Editing a minibinder against an archaeal UPF0248 protein

The starting design is a 74-residue helical minibinder that lies against the strands and loops of its target, the archaeal UPF0248 protein J4209_02435. Every structure and binding outcome here is a computer prediction, not a measurement.

Target sequence: MISIKDLLNKIKWDKKEDPSDYTIVYKDRVEGKYKEMAYNDIKKIEGTFMVLDRGGEEVNIPLHRVKQVRKNWLVIWNREKV

Starting binder: DVLKLLEKFFEKNGFFDAEAQAEFFLEKFSEKKKEKGRKLSEKDVKKFLKEFSKKTGINPKDFPKELKKKLISQ

Predicted starting complex, target first:
Amino acid sequence: MISIKDLLNKIKWDKKEDPSDYTIVYKDRVEGKYKEMAYNDIKKIEGTFMVLDRGGEEVNIPLHRVKQVRKNWLVIWNREKV
Amino acid sequence: DVLKLLEKFFEKNGFFDAEAQAEFFLEKFSEKKKEKGRKLSEKDVKKFLKEFSKKTGINPKDFPKELKKKLISQ
């Protein structure tokens, strides 16, 4: 299975991919629940973190907290399949 | 057992993660029930199945025939 970092980079750079199709499911440490976010909410990927812009503030979320990625409603990546 | 029916269907049709896909299906179905505040009608279930097929690429005719009946009884 492709690594989460390689997958997120593929979505960004592969001309055949439309990033607006993708949803990322990750564990929110503050609420202790899984949350969904649009791929396009990722500002950048640095090392093993994805950087989001929330309310004018950069938030770093470790990529190891990503549980699942979907294209539209199709599950294409799931950490439990590793 | 709707979950197992969906898992078998998705597995047979080569979905990447049949279990996760089936769980997502039921989560989305549950969201539609909450929006209605009641069990979904046959028309509502057909609409949901069409939307799911569109969003995943499934041919809507490939869904198990008993699926609609089981969803209405949920």

The target's Trp73 sits among Phe24 and Lys28 of the binder's second helix and Glu51, Phe52, Lys55 and Thr56 of its third. The binder's Ala20 and Gln21 meet the adjoining target strand, while a binder loop carrying Phe15, Phe16 and Asp17 extends the interface toward the target's Asn78 and Lys81.

Each variant is made from, and compared with, the best design so far, called the template. Edits always refer to binder positions.

1. F16D/F24W is predicted to impair binding severely. In the template, Phe16 rests against the target's Met1, Val75 through Asn78, and Lys81, while Phe24 meets its Arg70 and Trp73. The variant cannot be placed reliably. A charge on a largely nonpolar patch or an oversized ring could be responsible.

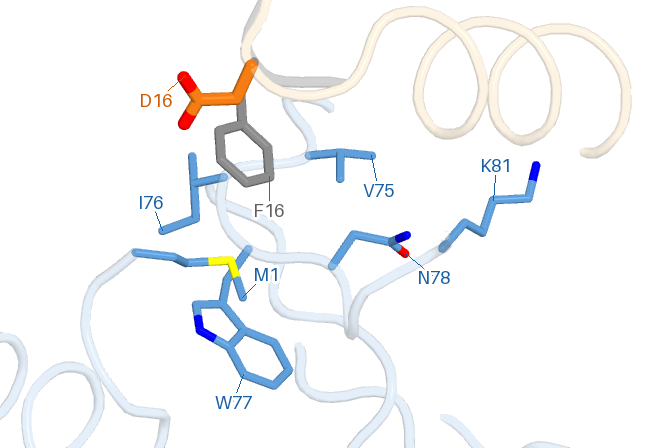
F16D near the target's Met1, Val75 and Trp77, with the old side chain gray, the new one orange and target residues blue. Each close-up shows one of several predicted models, with close polar atoms joined by dashes; only those that persist from model to model count as bonds in the text.

2. With A20H/K28D, predicted affinity is far lower. Ala20 normally lies against the target's Val75, and Lys28 along its Trp73. Histidine may be too bulky, or aspartate too short and polar, but there is no dependable model of the complex to tell us.

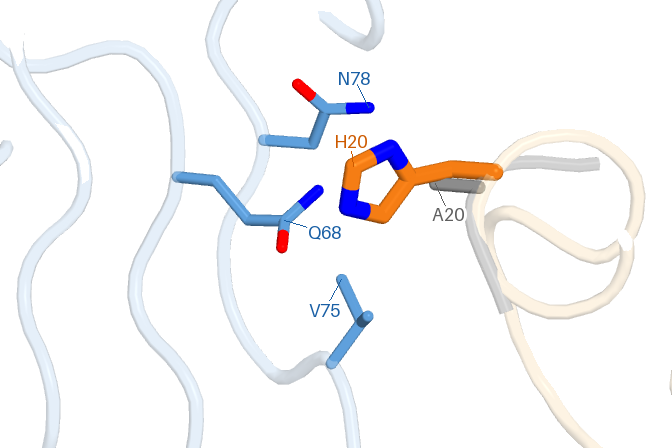
A20H laid onto the template's pose, near the target's Gln68, Val75 and Asn78.

3. S41N leaves predicted affinity essentially unchanged. Neither serine nor asparagine keeps contact with the target from this loop, which fits a neutral swap. The template retains Ser41.

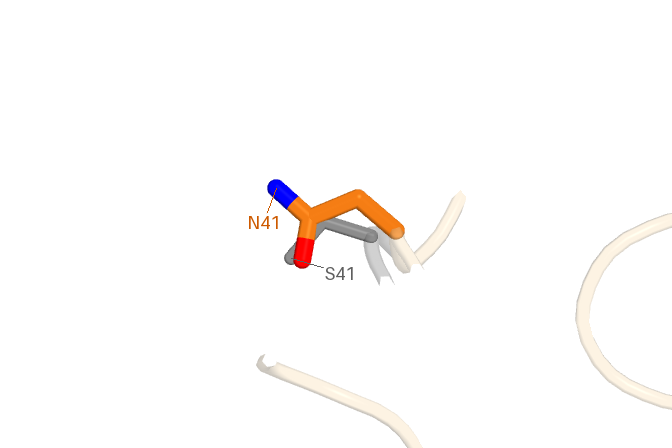
S41N, with no target residue near enough to show.

4. F16L/Q21I sharply lowers predicted affinity. The template's Gln21 hydrogen-bonds to the backbone of the target's Trp73 and Val75, which an isoleucine side chain cannot do, and leucine offers less surface than the Phe16 ring. Either loss could matter, and how the variant sits is uncertain.

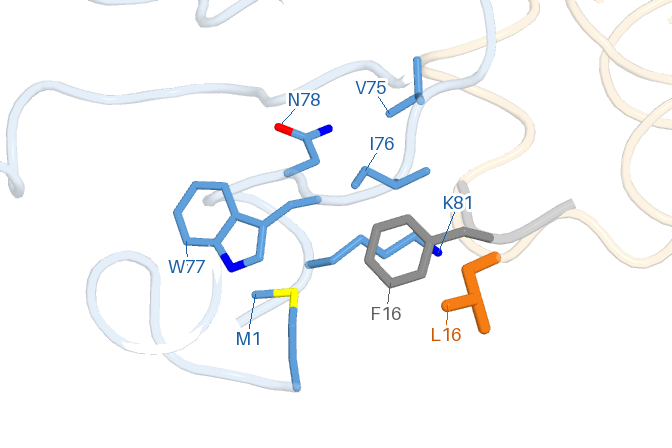
F16L superimposed on the template's pose, beside the target's Met1, Val75 and Trp77.

5. Predicted affinity is much lower for F24H/F48D. A more polar ring replaces the one touching the target's Arg70 and Trp73, and no trustworthy placement emerges. Phe48, in the binder's third helix, only grazes that tryptophan, so aspartate there may instead disturb the binder's own core.

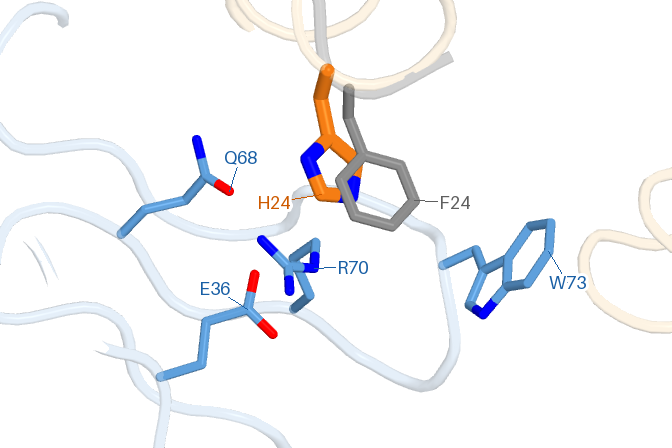
F24H laid onto the template's pose, with the target's Glu36, Arg70 and Trp73.

6. A20P/F52L is predicted to impair binding greatly. Position 20 trades the target's Val75 for Asn78, and the binder's Phe16 loses the target's Val75 and Lys81. Leu52 keeps the contact with the target's Trp73, now joined by the binder's Phe48. Proline may distort the second helix, though its effect is not isolated.

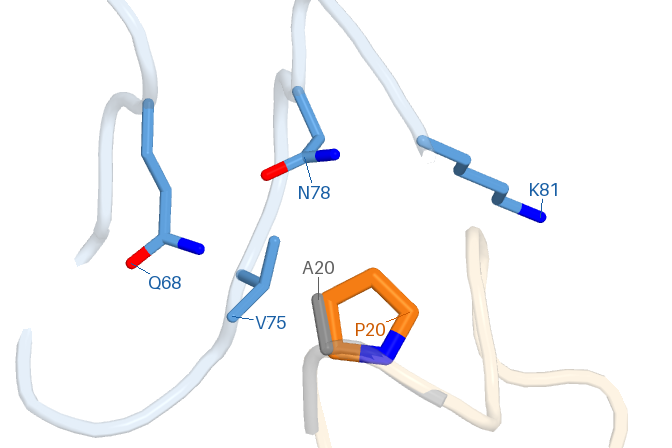
A20P among the target's Gln68, Val75, Asn78 and Lys81.

7. F24L is predicted to improve binding, and the variant becomes the template. Leucine touches the target's Arg70 and Trp73 just as phenylalanine does, so the smaller, branched side chain may simply fit better. The gain comes even though the binder's Lys28 now lies near the similarly charged Arg70.

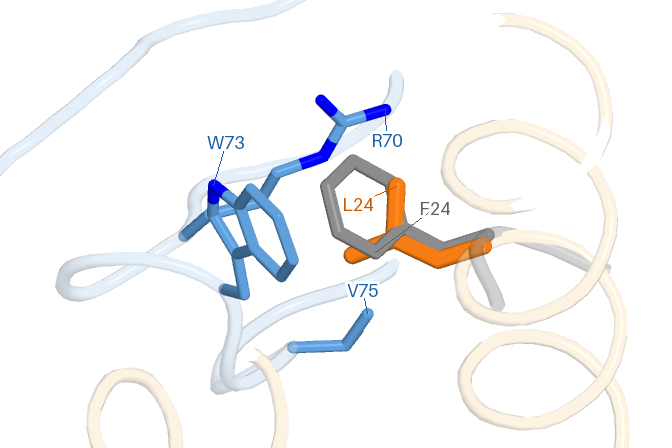
F24L beside the target's Arg70, Trp73 and Val75.

8. Predicted affinity is higher with D17Y/D44E, and both edits carry forward. Asp17 hydrogen-bonds to the target's Asn78 and touches its Lys81, whereas Tyr17 spreads over its Met1 and Val75 through Asn78, taking over part of the surface Phe16 covers in the template. Ala20 also gains the target's Asn78. Position 44, in the third helix, makes no lasting contact, so the tyrosine is the likelier contributor.

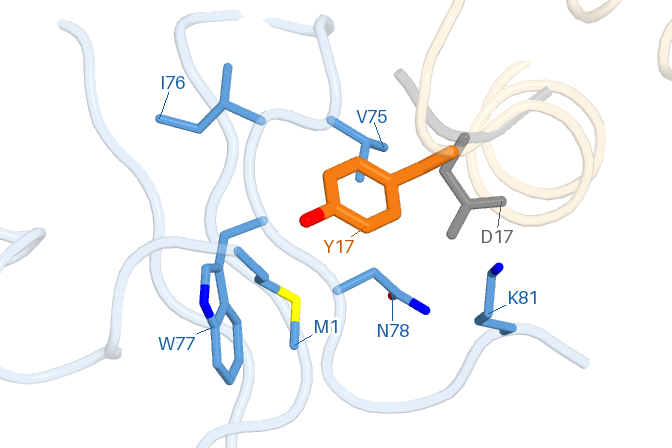
D17Y with the target's Met1, Val75 through Asn78, and Lys81.

9. L24F/E51D is predicted to impair binding. In the current template Leu24 also reaches the target's Val75, which phenylalanine misses. Shortening Glu51 to aspartate removes its contact with the target's Trp73. Both losses plausibly count.

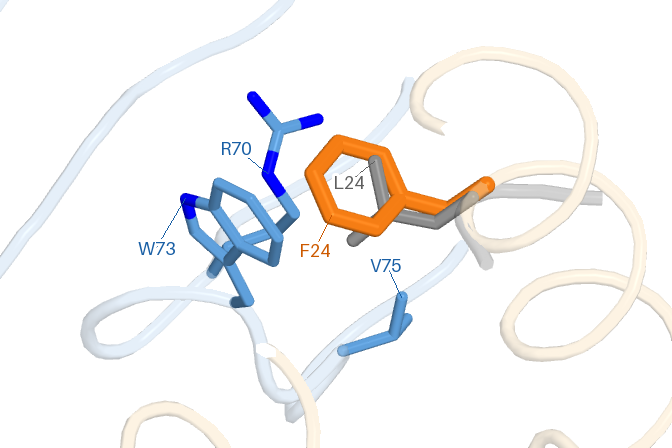
L24F next to the target's Arg70, Trp73 and Val75.

10. For Q21E/K28R, predicted affinity falls steeply. Glutamate resembles glutamine in shape but lacks the amide that can donate hydrogen bonds to the target's backbone. Arginine also puts a bulkier charged group at a position near the target's Arg70. Without a reliable pose, both remain possible explanations.

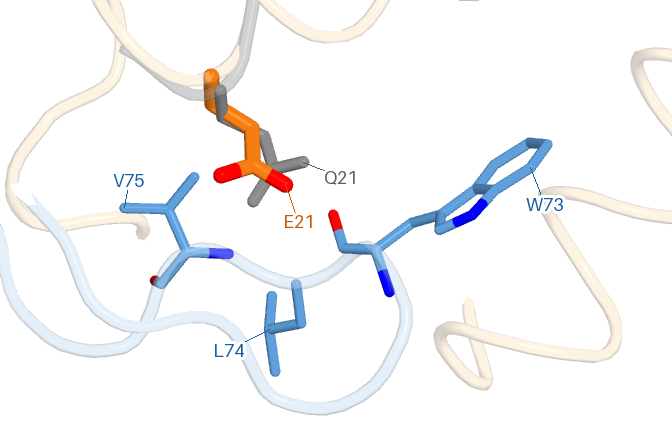
Q21E overlaid on the template's pose, by the target's Trp73, Leu74 and Val75.

11. E27D/K55F gives much lower predicted affinity. Asp27, in the second helix, withdraws from the target's negative Glu36, which seems harmless. Phe55 touches the target's Asn72 and Trp73 but lacks the backbone-to-backbone hydrogen bond that Lys55 makes with Trp73. That loss may outweigh the added packing.

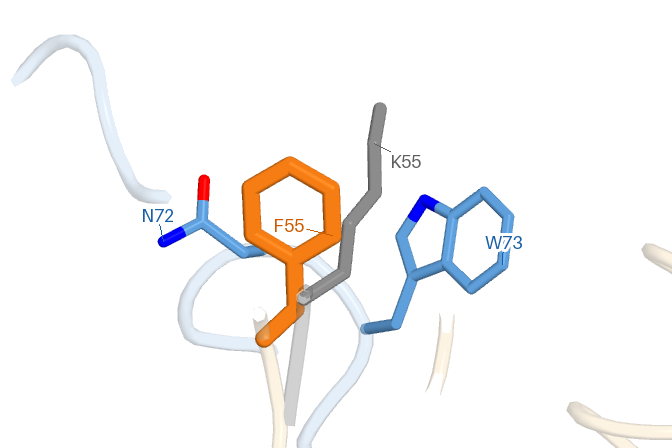
K55F beside the target's Asn72 and Trp73.

12. F52I/T56Y is predicted to impair binding heavily. Both new side chains still touch the target's Trp73, but the binder's Glu51 loses its contact with that residue and Lys55 its backbone hydrogen bond. The changed shapes may shift how the third helix sits.

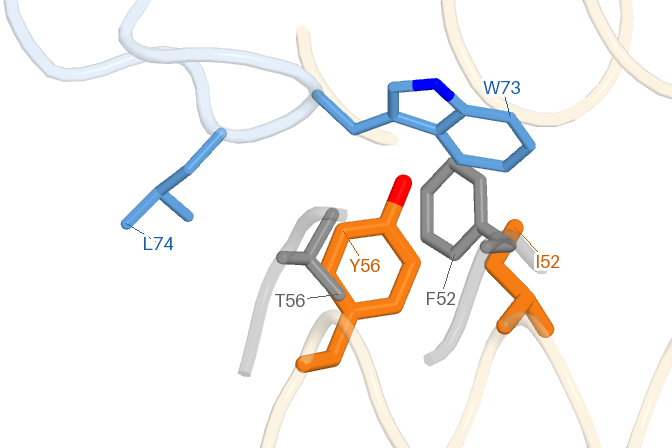
T56Y and F52I near the target's Trp73 and Leu74.

13. K28M lowers predicted affinity. Methionine stays against the target's Trp73 and removes the positive charge near its Arg70. That looks favorable, so the contacts do not explain the result.

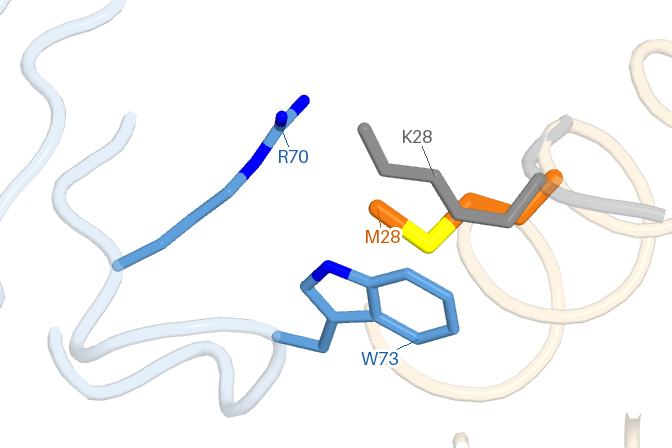
K28M with the target's Arg70 and Trp73.

14. With L24M, predicted affinity is lower. Methionine keeps the target's Arg70 and Trp73 but misses its Val75, and a new salt bridge from the binder's Glu27 to Arg70 does not make up the difference. Leucine's branched shape appears to suit this spot better.

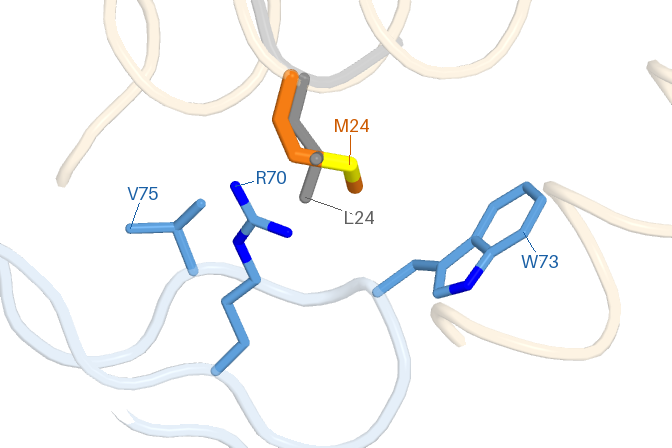
L24M near the target's Arg70, Trp73 and Val75.

15. K28M/E51W brings a large drop in predicted affinity. Both positions still touch the target's Trp73. The drop exceeds that of K28M alone, suggesting that tryptophan at 51 adds a cost, though the contacts do not reveal why.

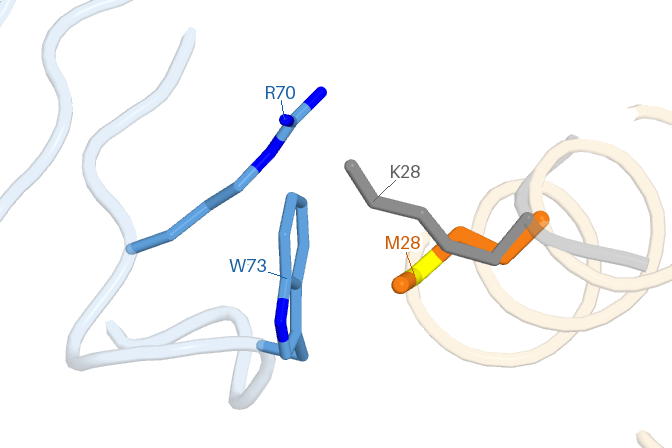
K28M, one edit of the pair, beside the target's Arg70 and Trp73.

16. E11K/S30A is predicted to improve binding, and both edits enter the template. These positions, in the first and second helices, have no persistent target contact before or after. Elsewhere, Tyr17 gains the target's Lys81, and Ala20 forms a backbone hydrogen bond with its Val82. The effect is probably indirect, perhaps through altered charge or alanine's preference for helices.

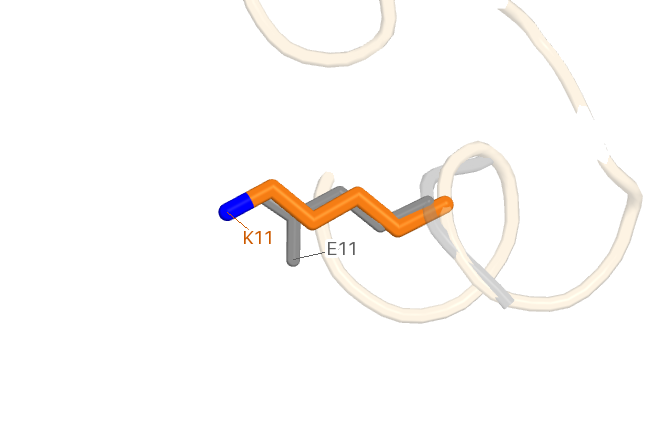
E11K, with no target residue close enough to draw.

17. Y17M has lower predicted affinity. Methionine retains the target's Met1 and Val75 but gives up Ile76, Trp77, Asn78 and Lys81. The binder's Glu19 and Ala20 also lose their hold on the target's Val82, as does Phe48 on its Trp73. A broad ring seems to cover this surface better than a narrow chain.

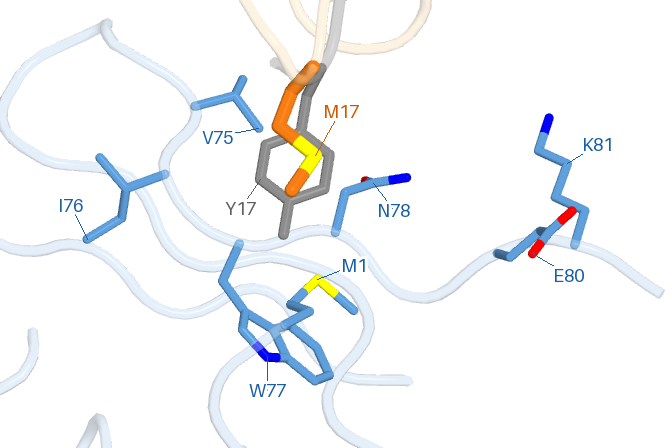
Y17M among the target's Met1, Val75 through Asn78, Glu80 and Lys81.

The best design overall is variant 16, carrying E11K/D17Y/F24L/S30A/D44E. Its predicted affinity is far higher than the starting design's, and its interface is modelled with confidence.

Final binder: DVLKLLEKFFKKNGFFYAEAQAELFLEKFAEKKKEKGRKLSEKEVKKFLKEFSKKTGINPKDFPKELKKKLISQ

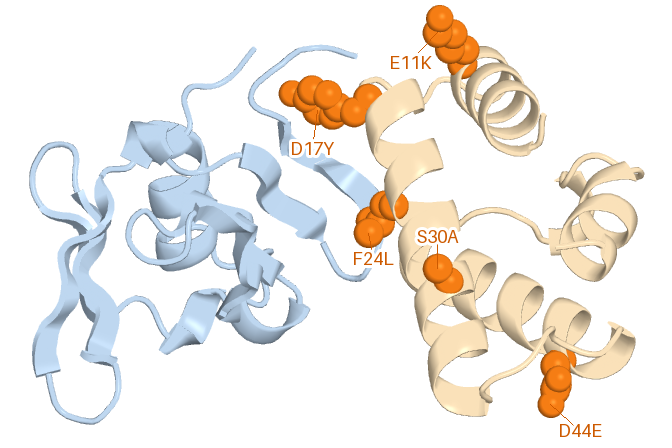
The final complex, with the target pale blue, the binder pale orange and side chains that differ from the start as orange spheres.

The predictions favor a binder that surrounds the target's Trp73 and follows the neighboring strand out toward Val82. On the binder, that means a broad aromatic such as tyrosine at 17, a small alanine at 20, glutamine at 21 to hydrogen-bond with the target's backbone, and a compact, branched leucine at 24. Phe15 and Phe16 add packing from the loop. Lys28, Phe48, Glu51, Phe52, Lys55 and Thr56 enclose the target's tryptophan, with Lys55 supplying a backbone hydrogen bond.

Single edits give the clearest warnings: methionine is disfavored at 17, 24 and 28, as is phenylalanine at 24. Paired edits argue, less specifically, against shrinking Phe16, putting histidine or proline at 20, removing the amide at 21, or reshaping the third helix's face toward the target's Trp73. Removing a nearby like charge is no guarantee of better predicted binding.